# Side chains at the surface of a hemerythrin-like protein

A tyrosine projects from a helix of the target, a hemerythrin-like domain-containing protein from Chytridiomycetes, and several side chains of a 64-residue minibinder gather around it. All structures and outcomes here are computed, not measured in a laboratory.

Target: MDPYTNWSATLKSFHDHFRRDLCRLIQEAESLKRKSPKPLLRSTAQYLSYLHTHHTIEDRRIFPFLARKMDVSGFAKDHKQLEKIMEKIEQTCEEEKRKGERCQEEETFDVEGFTKLLKELRDLVFPHMRLEEDLTAPEKMKSLFSPEEMRLMLS

Starting binder: RNLSDAELLEVLRRMLRRIRKYEANGGKEVNSDDDDDFAFPVPELVYFLNSPFGKILYRYLFLQ

The predicted pose of the binder on its target:
């Protein structure tokens, strides 16, 4: 297996999933109407947990590897910017979970505000994911790293 | 913010628990109210864990 193509396909596959699932969450929020927000909030919290995991693997293992031959400061800056919006969404999910535990049905969920936050996340994370894919395309990675180096990072 | 090693391990444990439940339930997802909600279907979690990203996570946590 070509390690450069394997890397690029793997990264794009995960980013495609994150893009697809965020769009699904936005659609669910837009169509919530009078349904309980609990499933939406749980799905969003799980989405963010996996996105944090993806970013952490990148920050701790992948970006240090890339930094041997390229400037990764833009990726790290993007992750810090994304952290702010992700934390705000997570705080909303936690606040609404606590309301549900107290059975406070009279408190309304601000679905329009939540939808706006999800769209803000989309508008920041989609360009970031595109940038990662473009800057680590196989031709660029071939010019910087040997196949052995790629296999060691990927193994 | 970046996840701590303990938080990463907890994410990995949740993934494995979901996979075990899925297998025990004849290849169907099991719904839960609390901590097992379904951003990624189990086949995609298996794909993740078998991918380079999952192998890096495993090596980071266990094989240093």
């Amino acid at each position: 297996m070509d390690p450069y193509t394997n890397w690029s396909a793997t990264l794009k596959s995960f980013h495609d999933h994150f893009r697809r699932d965020l769009c699904r969450l936005i659609q669910e929020a837009e169509s919530l109407k009078r349904k309980s927000p609990k499933p939406l909030l749980r799905s969003t919290a799980q989405y963010l947990s996996y996105l944090h995991t993806h970013h952490t693997i990148e920050d701790r293992r992948i970006f240090p590897f890339l930094a041997r031959k390229m400037d990764v400061s833009g990726f790290a800056k993007d992750h810090k910017q994304l952290e702010k919006i992700m934390e705000k969404i997570e705080q909303t999910c936690e606040e609404e979970k606590r309301k549900g535990e107290r059975c406070q049905e009279e408190e309304t969920f601000d679905v329009e505000g939540f939808t706006k936050l999800l769209k803000e996340l989309r508008d920041l994370v989609f360009p970031h994911m595109r940038l990662e894919e473009d800057l680590t395309a196989p031709e660029k990675m071939k010019s910087l790293f040997s196949p052995e180096e790629m296999r060691l990072m990927l193994s | 913010r970046n996840l701590s090693d303990a938080e990463l391990l907890e994410v990995l444990r949740r993934m494995l628990r979901r996979i075990r439940k899925y297998e025990a339930n004849g290849g169907k997802e099991v719904n839960s109210d609390d901590d097992d909600d379904f951003a990624f279907p189990v086949p995609e979690l298996v794909y993740f864990l078998n991918s380079p990203f999952g192998k890096i996570l495993y090596r980071y946590l266990f094989l240093q």

Each design makes one substitution in the template, the best binder so far.

## The central helices and the loop between them

Q: Should I expect F48N to boost binding?

A: No, expect a decline. Binder F48, in helix 2, rests against target F14. Asparagine yields no reliable pose; a small polar amide probably cannot replace the contact between two rings.

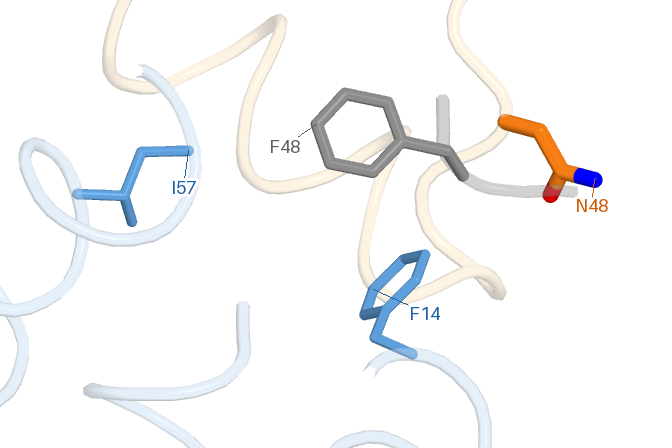
F48N, overlaid on the template's pose near target F14 and I57, with the old side chain gray, the new one orange and target residues blue. Dashes in these pictures mark polar contacts in a single prediction; the description keeps to bonds found in a majority of the models.

Q: After A39N, is the binder predicted to bind more or less avidly?

A: Apparently neither. Binder A39, in a loop, lies against target Q46 and Y47. The variant's placement is uncertain, so contacts cannot explain the tolerance. The template stays.

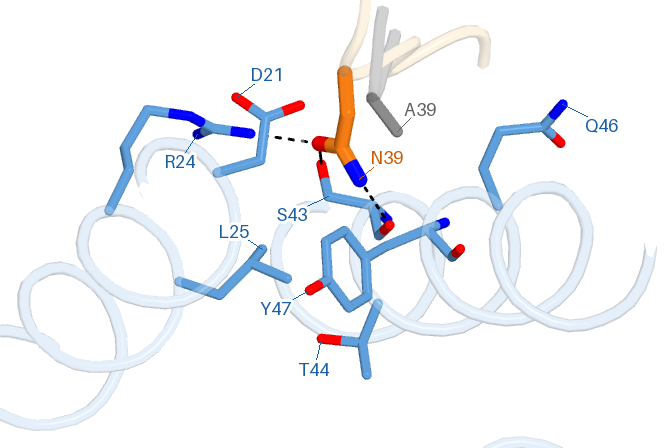
A39N, with target residues including Q46 and Y47.

Q: Does L57Q improve the predicted fit to the target?

A: No, modelled binding worsens. Binder L57, in helix 3, meets target I57, a pairing of two hydrocarbon side chains. Glutamine gives no dependable pose, plausibly because its amide lacks a hydrogen-bond partner there.

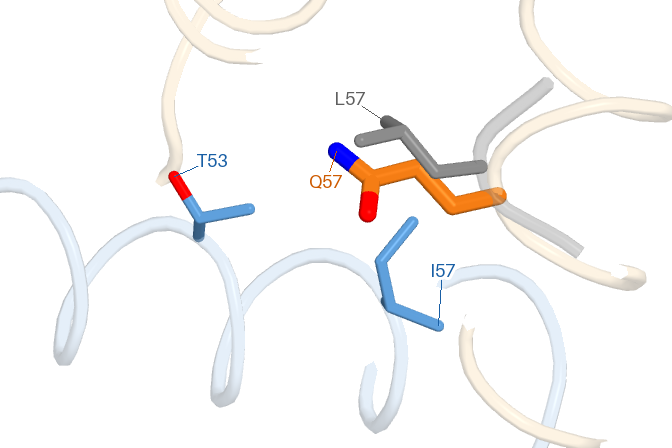
L57Q beside target T53 and I57.

Q: True or false: F53R strengthens predicted binding.

A: False; it weakens. From helix 3, binder F53 nestles among target W7, T10, L11, F14, H54, I57 and I62. The arginine variant has no clear pose. Burying a charge in this largely nonpolar pocket is likely costly.

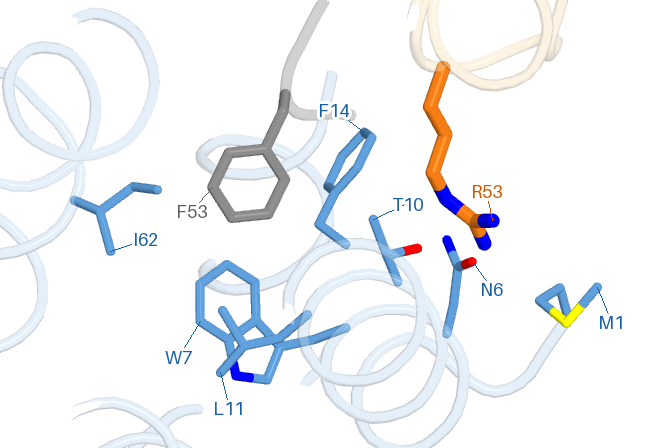
F53R, overlaid on the template's pose, with target residues including W7, T10, L11 and F14.

## The first helix and the loops

Q: Is M15E expected to make this a weaker binder?

A: Yes, weaker. Binder M15, in helix 1, leans on target Y50, the tyrosine introduced above. Glutamate leaves the pose unresolved. A carboxylate presumably gives up too much contact with water to cover that ring as methionine does.

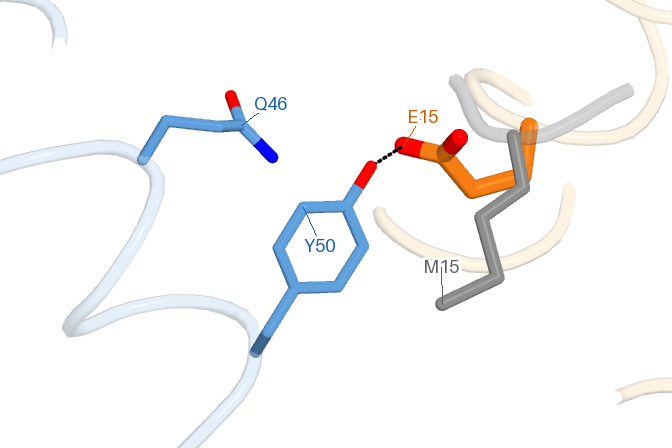
M15E near target Q46 and Y50.

Q: Is the predicted effect of D34F on affinity positive, negative or null?

A: About null. Binder D34, in a loop, only grazes target R42, so perhaps there is little to lose. The phenylalanine variant cannot be placed with confidence, and the template stays.

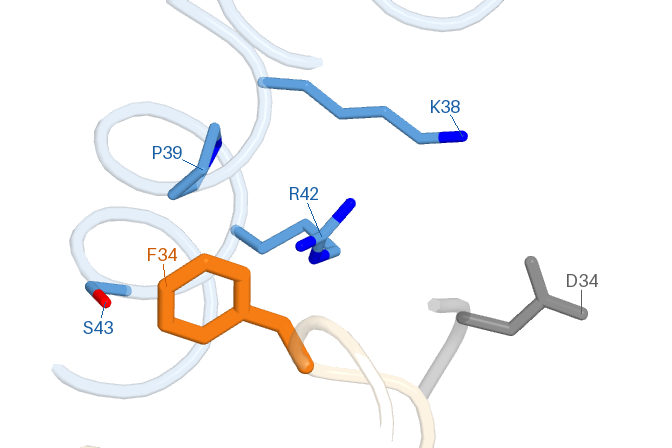
D34F, overlaid on the template's pose near target K38, P39, R42 and S43.

Q: Should I expect a boost in binding from L3F?

A: No, expect little change. In the binder's opening loop, L3 touches target H52 and T53; phenylalanine touches S49 and H52. Both keep backbone hydrogen bonds to target T56 and R60. Binder N2 gains a backbone hydrogen bond to target E83, while binder R1 stops packing against it. These exchanges seem to balance, and leucine stays.

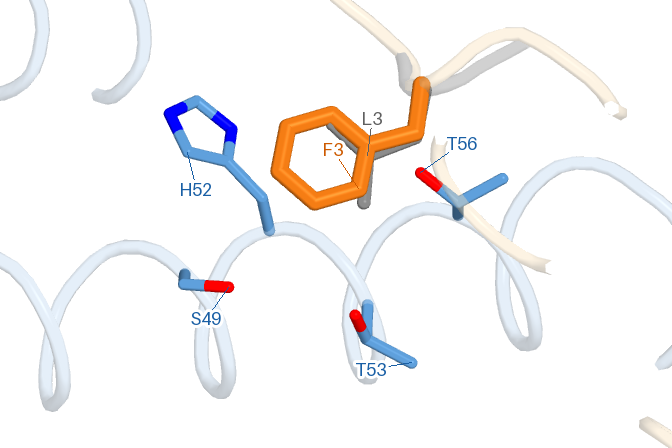
L3F among target S49, H52, T53 and T56.

Q: With F40K, is modelled binding more or less avid?

A: Less avid. Binder F40 reaches from its loop into an aromatic cluster of target H17, F18 and Y50. Lysine produces no trustworthy pose, and its flexible, charged chain is probably a poor substitute for a flat ring.

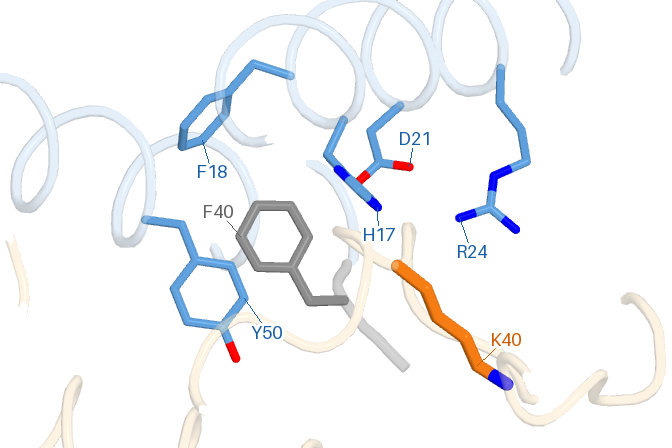
F40K with target H17, F18, D21, R24 and Y50.

## Along the second helix and at its edges

Q: Does P52G improve complementarity in the model?

A: No, predicted binding worsens. Binder P52 begins helix 3 and contacts target T10 and L154. With glycine the pose is uncertain. Losing the ring removes nonpolar surface and loosens the backbone; either could matter.

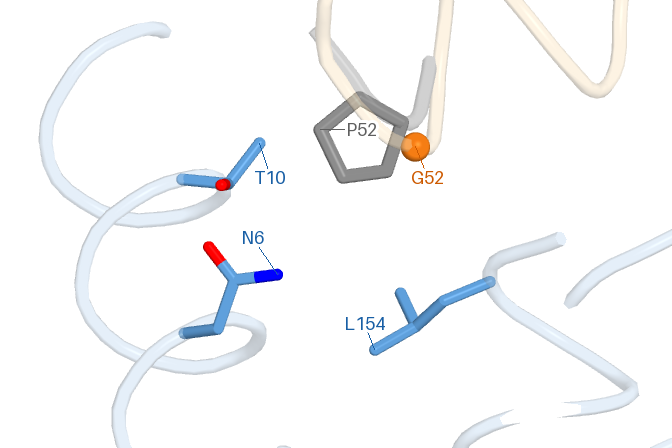
P52G near target N6, T10 and L154.

Q: True or false: L45I is predicted to strengthen binding.

A: False; it is essentially unchanged. Binder L45, in helix 2, presses on target Y50, whereas isoleucine merely brushes it. Staying nonpolar may matter more than the closeness of this contact. Leucine is kept.

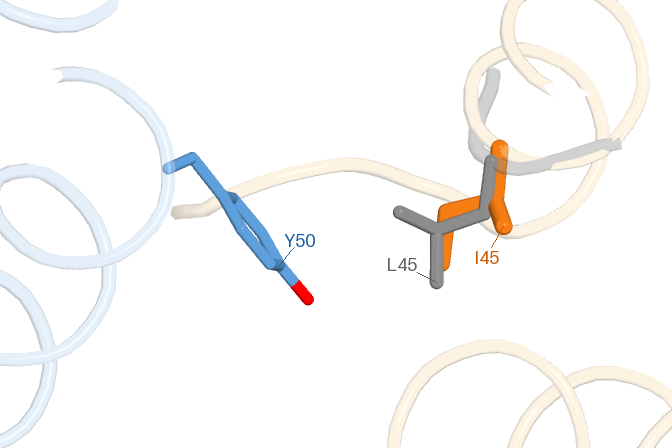
L45I beside target Y50.

Q: Does L45H weaken predicted binding?

A: Yes. Histidine replaces the same leucine against target Y50, and no convincing pose emerges. Since isoleucine is tolerated with little contact, the likelier problem is histidine's polarity or shape.

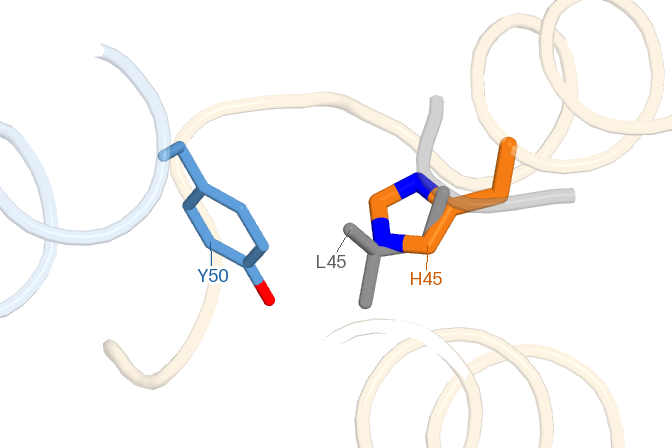
L45H beside target Y50.

Q: Is the computed effect of S32D on affinity positive, negative or null?

A: Roughly null. Neither serine nor aspartate at this binder loop position makes lasting contact with the target. Binder R1 loses its packing against target E83, apparently at little cost. The template stays.

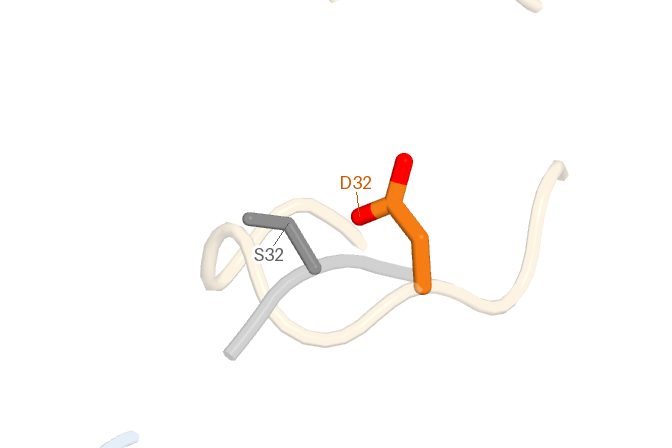
S32D, with no target residue close enough to draw.

## The end of the third helix

Q: Should I expect Y60F to boost binding?

A: Yes, a large boost is predicted. Binder Y60 hydrogen-bonds to target R60 and lies against target R60 and R61. Phenylalanine gives up that bond, keeps both packing contacts and adds target I57. Removing the hydroxyl may let the ring settle onto nonpolar surface.

The gain comes despite losses in the opening loop: binder R1's packing on target E83, N2's hydrogen bond to target D59 and L3's backbone bond to target R60. This design becomes the template.

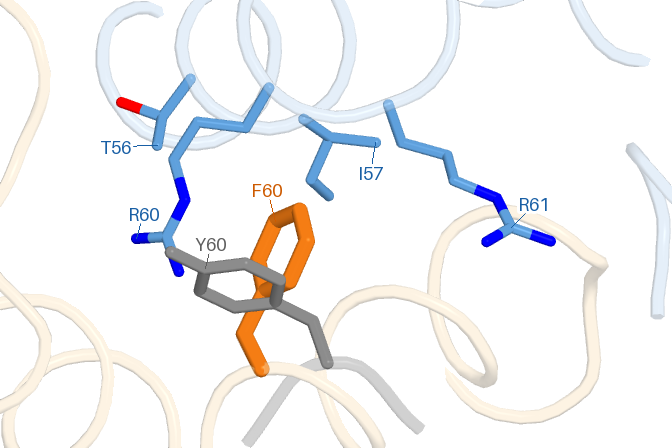
Y60F among target T56, I57, R60 and R61.

Q: After R59E, is the binder expected to bind more or less avidly?

A: More avidly. In the template, binder R59 sits close to target R61, positive charge against positive charge. Glutamate forms a salt bridge with it instead, which probably explains the gain. Binder F40 also picks up contact with target Y47. The new template carries both Y60F and R59E.

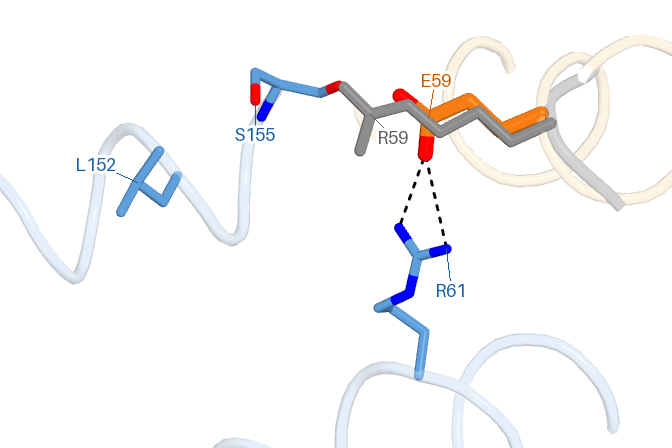
R59E with target R61, L152 and S155.

## The second helix and the loop before it

Q: Does L49F improve the modelled fit at the interface?

A: No, predicted binding is far worse. Binder L49, in helix 2, has no persistent target contact, and the variant has no reliable pose. Contacts do not explain the drop; the larger ring might disturb the binder's own packing.

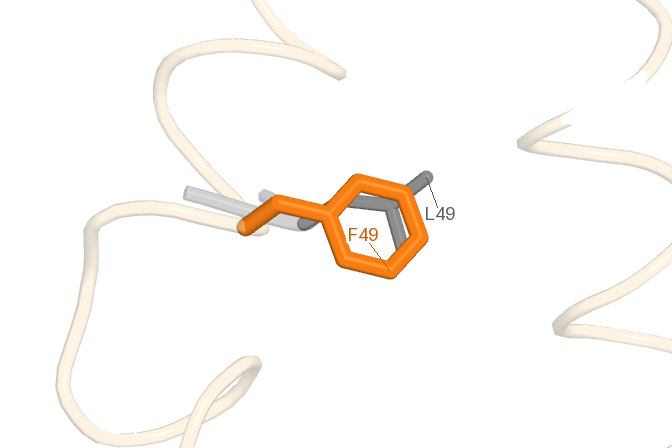
L49F, with no target residue near enough to draw.

Q: True or false: F38V strengthens computed binding.

A: False; it gets weaker. Phenylalanine and valine at this binder loop position both make a backbone hydrogen bond to target R24. Binder E44 gains a hydrogen bond to target H17, but binder F40 loses its packing on target Y47. The larger ring may help position the loop. The template stays.

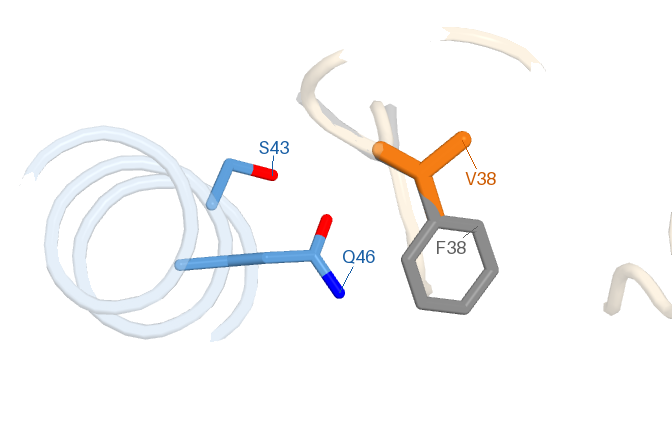
F38V near target S43 and Q46.

## What the target wants

The best design carries R59E and Y60F. It is predicted to bind far better than the starting binder, with a confidently modelled interface.

Final binder: RNLSDAELLEVLRRMLRRIRKYEANGGKEVNSDDDDDFAFPVPELVYFLNSPFGKILYEFLFLQ

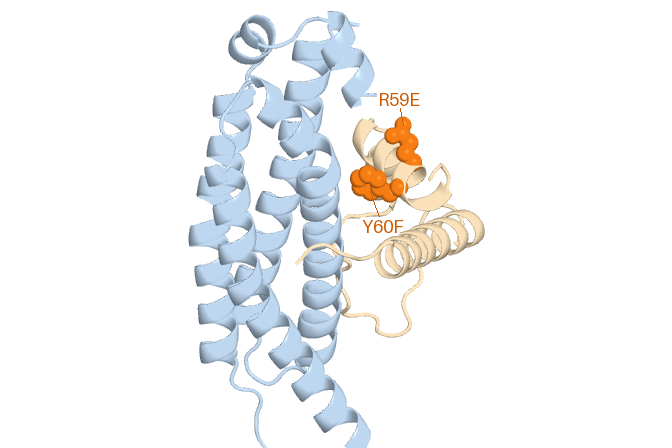
The final complex, with the target pale blue, the binder pale orange and the substituted side chains as orange spheres.

The predictions favor a nonpolar center. Binder F53 fills the pocket around target W7 and F14, F48 covers target F14 and I57, and F40 joins target H17, F18 and Y50. Around these rings, they favor methionine at binder position 15, leucine or isoleucine at 45, proline at 52 and leucine at 57.

Near target I57, R60 and R61, they favor phenylalanine over tyrosine at binder position 60, and a negative charge at 59. Binder positions 3, 32, 34 and 39 tolerate the substitutions tried, without gain.

The predictions argue against polar or charged side chains in the nonpolar center, glycine at binder position 52 and arginine facing target R61. They also favor keeping binder L49 and F38, whose side chains may support the interface indirectly.